Client: What stands out at this site on the Desulfocapsaceae universal stress protein, of the UspA family?

Consultant: A histidine on a helix, which the starting nanobody holds with two hydrogen bonds. Every structure and binding effect here comes from calculation rather than experiment.

Client: Here is the target: MGTITRVAVTVNFADYSAELMEYGGKIAERNSAELLAVNVIDKRKIEHLRAVCQDEELKFLTMGTSFSVDNYIEDEAKDRMKRIEDLFRKVVPARVGTRAIIRIGIPFEQVLKVVDEEKVDLVVINSRGRSSFQDYMYGTTAEKIFRHCPVPVLSLNLVK

And the starting nanobody, numbered sequentially rather than by an antibody scheme: DVQLVESGGGLVQPGGSLRLSCAYSGSFSLKFVMDWYRQAPGKERELVAGILIIRGKNADSTNYADSVKGRFTISRDSAKNTVYLQMNSLKPEDTAVYYCNAWLLGRGRDNDYWGQGTQVTVSS

Backbone model:
């Protein structure tokens, strides 16, 4: 590994997200590097939400306030940003420079785009999680990142 | 807190039918989407069908993957807090673990919940 100046950690807000962030933060601290937290809003879920919410009858049934998928996505992104910033304060050493990055798209593709665009030197991912369906989903995205990432990937097995 | 429990999977011959059930409980938002996803070995999980539920309303809006349109029907019984997936004209390529998913609209955190899955096998 060359000089590490920018570390990215992938955040999905599942179990062990705080632990993964903390580990990435320690690596960034030891290398005097910036820590980027990357979260991706899956565009396939957005497309599905638009399809189920397009019915004019359902629009009237939402009662009390206008509902817009675009506003929901904007609010979702803002909430995820706040959650990442809360994690930074809670588990990342204060002297480490941090940035949160929210993308919309296919998760592994967007992580790889961030690596290129932000000149990330190291990616930290969770290779395992719980022994449930969510573990398999994270493994699929993690597997694609591991296979295609142009920089070193640190894959952590965080379990309890 | 939210819990989802699937049932109704099994072994069936091509052309046969099955009905999956997803019983849901816990603290739900006023509006939520209940989905069925499926995952075959070695493949990514894919959407099968979804239904928008608004508590206290009877009108439903649904969405289906192209591969199941006309064969699968998603429905609900809100008195039983249950969502169903009626699967007709089953094909070998429908073989997968089927998962129930709840997506609670209007909350940013802890808004996505999954069941443990039920196996559907379509085989001669």
């Amino acid at each position: 590994m060359g000089t590490i100046t920018r570390v990215a950690v992938t955040v999905n807000f599942a179990d062990y997200s705080a632990e993964l962030m903390e580990y990435g933060g320690k690596i960034a601290e030891r290398n005097s590097a910036e820590l980027l937290a990357v979260n991706v809003i899956d565009k396939r879920k957005i497309e599905h939400l638009r399809a189920v919410c397009q019915d004019e009858e359902l629009k009237f049934l939402t009662m009390g306030t206008s509902f817009s998928v675009d506003n929901y996505i904007e609010d979702e992104a803002k909430d995820r940003m706040k959650r990442i910033e809360d994690l930074f304060r809670k588990v990342v050493p204060a002297r480490v420079g941090t940035r949160a990055i929210i993308r919309i798209g296919i998760p592994f593709e967007q992580v790889l785009k961030v690596v290129d665009e932000e000149k990330v030197d190291l990616v930290v991912i969770n290779s395992r999680g719980r022994s449930s369906f969510q573990d398999y989903m994270y493994g699929t995205t993690a597997e694609k990142i591991f296979r295609h990432c142009p920089v070193p990937v640190l894959s952590l097995n965080l379990v309890k | 807190d939210v819990q989802l429990v699937e049932s109704g999977g099994g072994l069936v011959q091509p052309g046969g039918s099955l009905r999956l059930s997803c019983a849901y409980s816990g603290s739900f938002s006023l509006k939520f989407v209940m989905d069925w996803y499926r995952q075959a070995p070695g493949k990514e999980r894919e959407l099968v069908a979804g239904i928008l539920i608004i508590r206290g309303k009877n009108a439903d809006s649904t969405n289906y993957a192209d591969s199941v349109k006309g064969r699968f029907t998603i429905s609900r019984d809100s008195a039983k807090n249950t969502v169903y997936l009626q699967m007709n004209s089953l094909k070998p390529e429908d073989t997968a673990v089927y998962y129930c998913n709840a997506w609670l609209l209007g909350r940013g955190r802890d808004n996505d919940y999954w069941g443990q899955g039920t196996q559907v096998t379509v085989s001669s």

If I make L52Q, does it lose grip?

Consultant: Yes, its predicted grip loosens sharply. The binder's Leu52, in CDR2, rests against target Cys53 and Leu58. With glutamine, no reliable pose emerges, perhaps because a polar amide suits that greasy patch poorly.

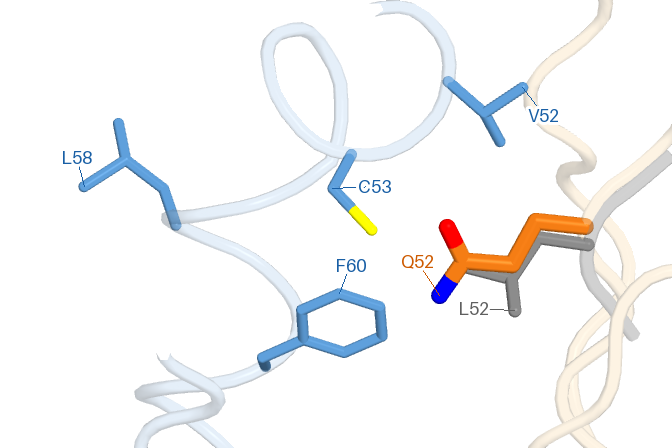
L52Q beside target Val52, Cys53, Leu58 and Phe60, with the old side chain gray, the new orange and the target blue. Throughout, dashed lines are the polar contacts of just the one model drawn; the discussion ignores those that don't recur across predictions.

Client: I can only fund improvements. Does K31Y with G106V qualify?

Consultant: It does: predicted binding rises, making this the current lead. CDR1 position 31 trades target Thr62 for Phe67, a natural aromatic partner. CDR3 position 106 only grazes target Tyr72, before and after, while binder Arg107 gains contact with target Asp75. This candidate alone cannot apportion the credit.

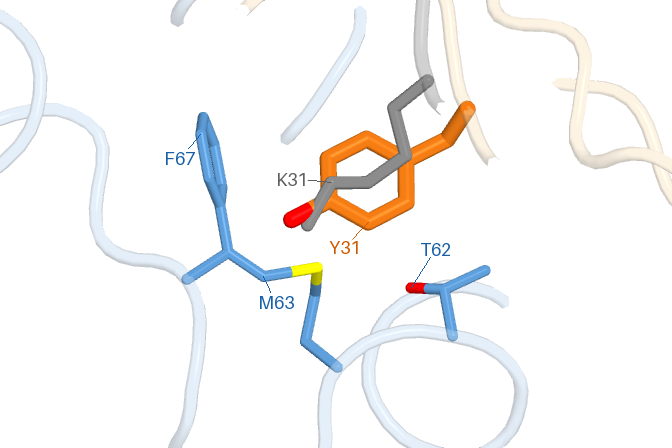
K31Y near target Thr62, Met63 and Phe67.

Client: How does R109P compare with the current lead?

Consultant: It matches it closely in predicted affinity. The binder's Arg109, in CDR3, barely reaches target Arg83; proline settles against that residue and Phe13. Removing a positive charge near another sounds helpful, but brings no clear gain, so the lead stays.

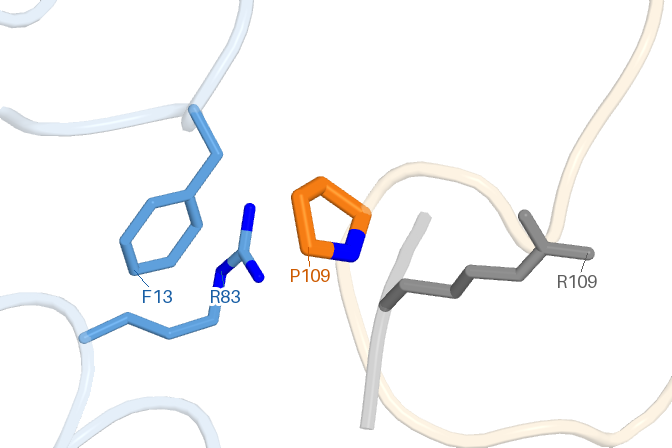
R109P near target Phe13 and Arg83, with the old binder overlaid on the new pose.

Client: My supervisor asks whether Y31R with G108S makes a better binder.

Consultant: No, they are predicted to be on par, so neither swap is kept. Arginine lies against target Phe67 as tyrosine does, suggesting a ring is optional. In CDR3, glycine skims target Asp79, and serine merely skims Asp79 and Arg83.

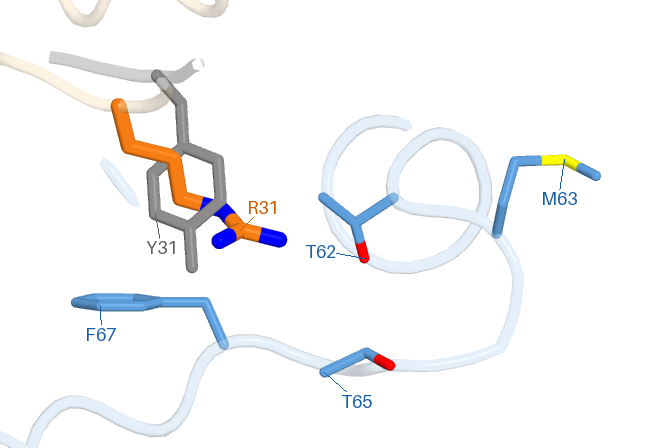
Y31R near target Thr62, Met63, Thr65 and Phe67.

Client: Would V33D with L52I lose grip?

Consultant: Yes, the modelled grip loosens, and the nanobody docks differently. Binder Val33, in CDR1, lightly touches target His48, Leu49 and Val52; aspartate instead forms a salt bridge with Arg30. Binder position 52 leaves target Val52, Cys53 and Leu58 for Ile4. Either the new charge or the altered branching could upset the original fit.

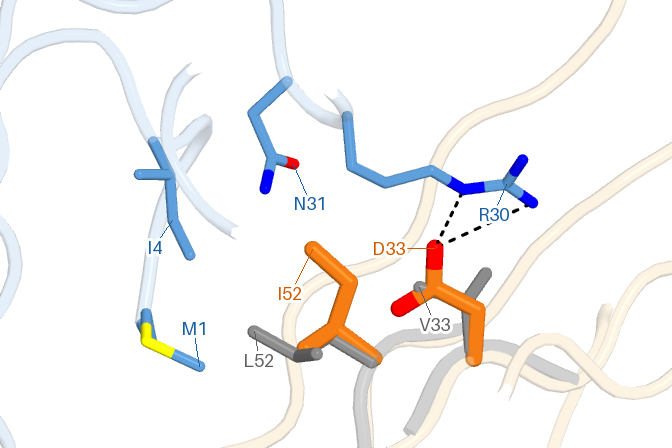
L52I and V33D near target Met1, Ile4, Arg30 and Asn31, with the old binder overlaid on the new pose.

Client: Does L52V with W103Y earn a place in my budget?

Consultant: No, predicted binding drops steeply, with no dependable pose. In the lead, CDR3's Trp103 lies against target Lys45, Leu49 and Tyr72, hydrogen-bonding to that tyrosine, while binder Leu52 covers the patch around target Cys53. Shrinking both may remove too much packing.

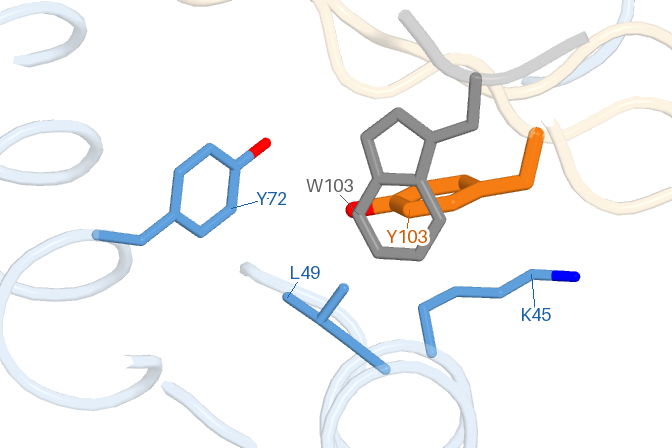
W103Y beside target Lys45, Leu49 and Tyr72.

Client: Where does Y31K stand against the current lead?

Consultant: About level in predicted affinity, so tyrosine stays. Lysine only brushes target Thr62 and Phe67, but CDR3 gains hydrogen bonds to target Tyr72 and Glu76, and a salt bridge from binder Asp110 to target Arg83. This candidate is the start plus G106V, so the valine may account for the earlier gain, though its own contacts don't show how.

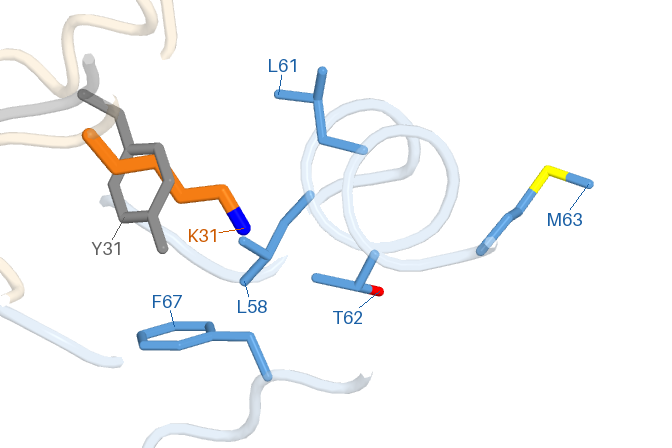
Y31K near target Leu58, Leu61, Thr62, Met63 and Phe67.

Client: Is R107L with R109N a better binder?

Consultant: No, it is predicted to be poorer. Leucine extends position 107's contact from target Asp75 to Tyr72 and Glu76, while asparagine remains marginal at target Arg83. The binder gains a backbone hydrogen bond to target Glu76, but its Trp103 loses the bond to target Tyr72 and its Asn63 stops packing against target His48. Those losses may outweigh the gains.

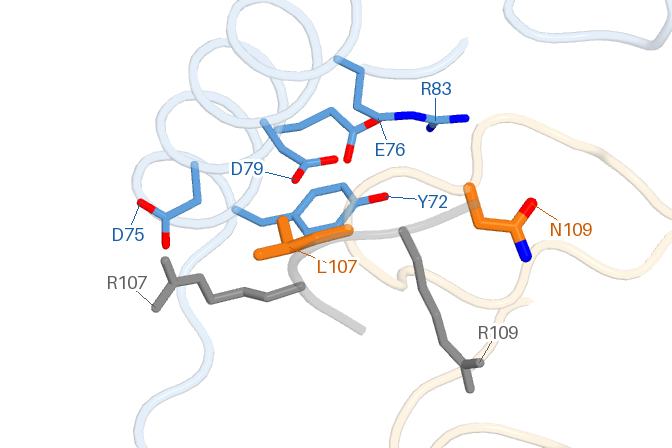
R107L and R109N near target Tyr72, Asp75, Glu76, Asp79 and Arg83.

Client: Would Y31H with L52I weaken the hold?

Consultant: Yes, drastically, by prediction. No credible pose remains to replace the lead's contacts with target Phe67 and the Cys53 patch. Position 31 accepts other residues, and both candidates carrying L52I fare badly, so I suspect the isoleucine, though it is never tested alone.

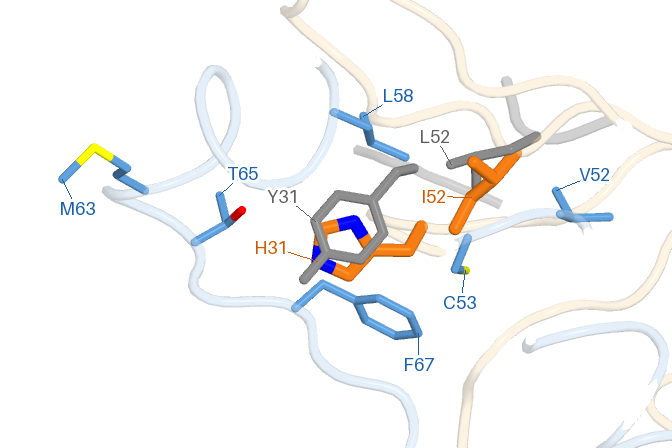
L52I and Y31H near target Val52, Cys53, Leu58, Met63, Thr65 and Phe67.

Client: Is I54S worth funding?

Consultant: No, computed binding goes down. CDR2's Ile54 leans on target Leu58, whereas the small, polar serine finds no lasting partner. The pose shifts, and binder Tyr31 and Leu105 leave target Phe67. New polar links to target Lys45 and Arg83 apparently cannot replace the hydrophobic packing.

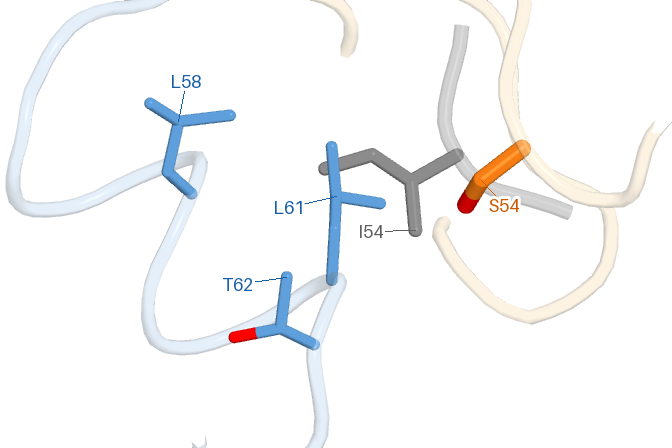
I54S near target Leu58, Leu61 and Thr62.

Client: How does R107P measure up?

Consultant: It outperforms the current lead in predicted affinity and takes its place. Arginine contacts target Asp75; proline keeps that and adds Tyr72. Binder Leu30, Tyr31 and Ile54 also pick up target Met63, Phe60 and Lys59, respectively, although binder Asn111 loses its hydrogen bond to target Tyr72. Proline restricts the backbone and may hold CDR3 in a favorable shape.

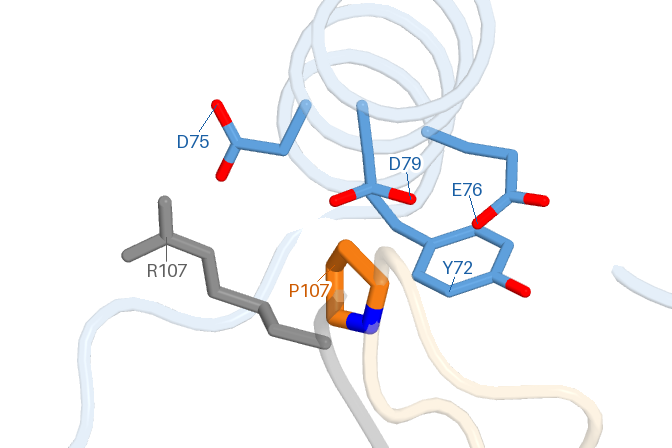
R107P near target Tyr72, Asp75, Glu76 and Asp79.

Client: Can I tell my supervisor that L52S binds better?

Consultant: No, it is a poorer binder in the predictions. Binder Leu52 now sits against target Cys53, Glu56 and Phe60. Serine instead touches target Val52 and hydrogen-bonds to its backbone, and the pose moves. One hydrogen bond seems a poor trade for leucine's nonpolar surface.

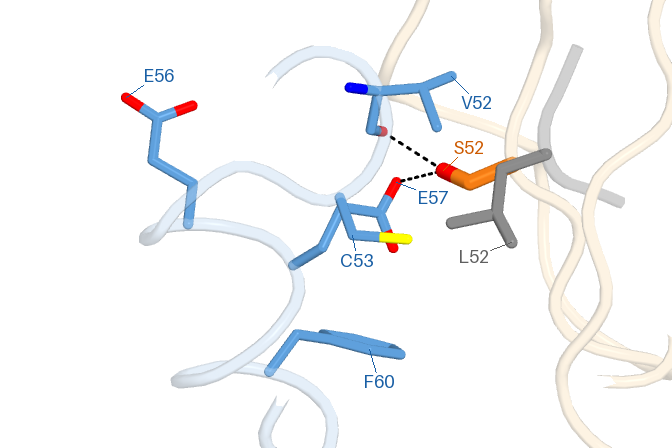
L52S near target Val52, Cys53, Glu56, Glu57 and Phe60.

Client: Would P107Y cost grip?

Consultant: Yes, the expected grip slackens. Tyrosine retains target Asp75 but gives up Tyr72, and CDR1 loses target Phe60 and Met63. That fits the idea that proline's compact, rigid ring matters more than bulk.

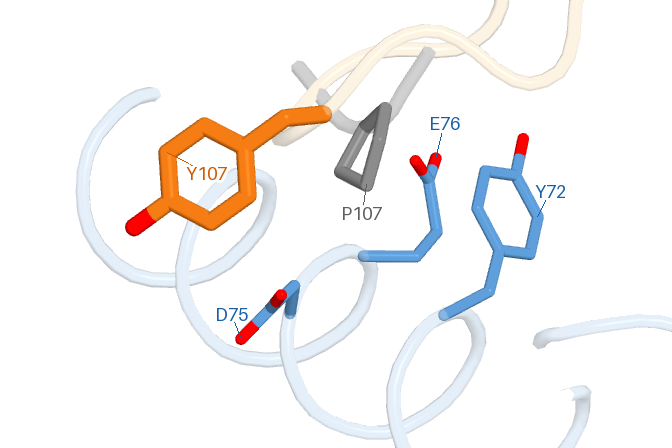
P107Y near target Tyr72, Asp75 and Glu76.

Client: Does W103Y alone qualify for funding?

Consultant: It doesn't; predicted binding falls. Tyrosine keeps tryptophan's partners, target Lys45, Leu49 and Tyr72, including the hydrogen bond. Yet the pose shifts and CDR1 slips off target Phe60 and Met63. The larger indole probably fills this space better.

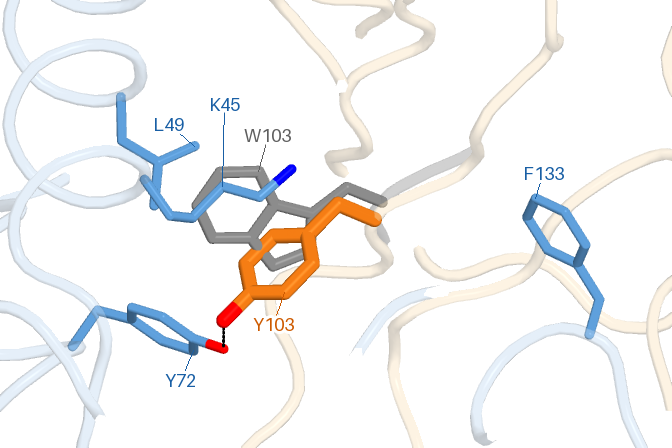
W103Y near target Lys45, Leu49, Tyr72 and Phe133.

Client: How does D35I compare?

Consultant: It falls far short of the current lead in predicted affinity. Binder Asp35, at the end of CDR1, nestles against target His48 and hydrogen-bonds to it. Isoleucine's side chain cannot make that bond, which plausibly explains why no convincing pose appears.

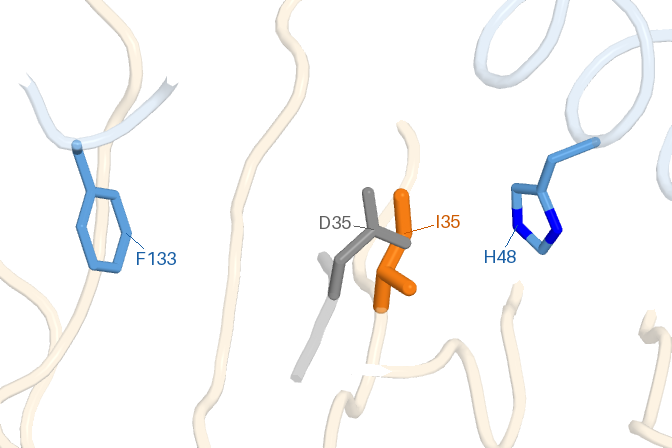
D35I near target His48 and Phe133.

Client: Is the A59P version a better binder?

Consultant: No, the predictions put them on par, and the lead stands. CDR2's Ala59 hardly meets target Glu56 and Lys59, and proline has no consistent contact. CDR1 loses target Phe60 and Met63 here too, so that loss alone need not be costly.

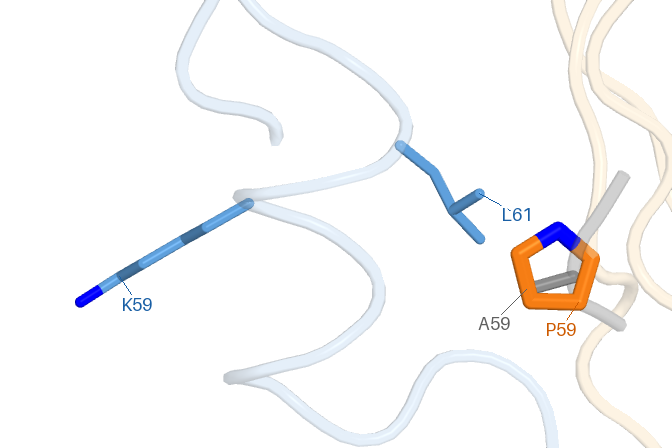
A59P near target Lys59 and Leu61.

Client: Would L52F with G108Y loosen the grip?

Consultant: Yes, the modelled grip weakens. Phenylalanine keeps leucine's partners and adds target Val52 and Phe67. Tyrosine lies against target Asp75 and Asp79, but glycine's backbone hydrogen bond to target Glu76 disappears, as does binder Ile54's contact with target Lys59. Either bulky ring might disturb the fit.

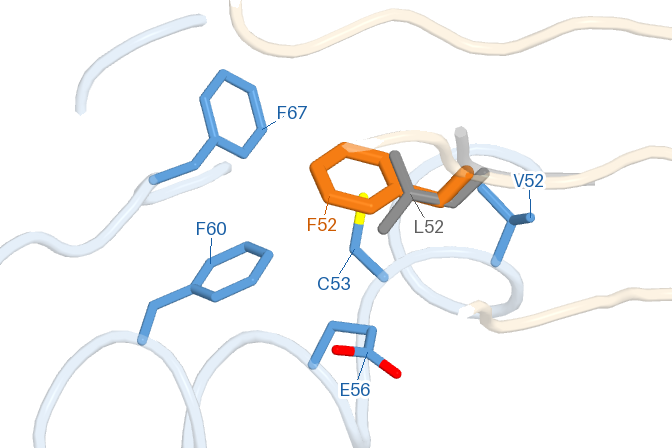
L52F near target Val52, Cys53, Glu56, Phe60 and Phe67.

Client: Which design comes out best?

Consultant: The one carrying K31Y, G106V and R107P. It is predicted to bind far better than the start, with moderate confidence in its interface: DVQLVESGGGLVQPGGSLRLSCAYSGSFSLYFVMDWYRQAPGKERELVAGILIIRGKNADSTNYADSVKGRFTISRDSAKNTVYLQMNSLKPEDTAVYYCNAWLLVPGRDNDYWGQGTQVTVSS

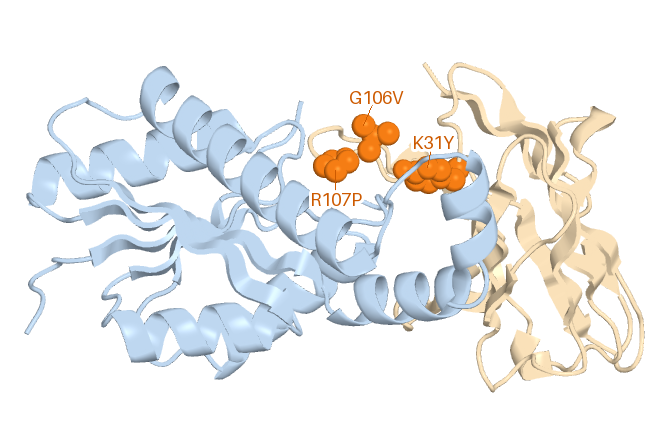
The final complex, target pale blue and binder pale orange, with side chains changed from the start as orange spheres.

Client: What does this target want from a binder?

Consultant: The predictions favor hydrogen-bonding partners for target His48, supplied by binder Asp35 and the untested framework Asn63. They favor the binder's large Trp103 against target Lys45, Leu49 and Tyr72, and its hydrophobic Leu52 and Ile54 around target Cys53 and Phe60. In CDR3, they prefer rigid Pro107 beside target Tyr72 and Asp75, probably helped by Val106. Untested framework contacts complete the interface, including binder Glu44 with target Lys144 and binder Trp114 with target Phe133.

Binder position 31 accepts tyrosine, arginine or lysine, and positions 59 and 109 tolerate proline. Avoid removing the hydrogen-bonding group at 35, shrinking 103, putting polar residues at 52 or 54, or replacing Pro107 with a bulky ring. Even hydrophobic substitutes for Leu52 look risky, though each appears only alongside another swap.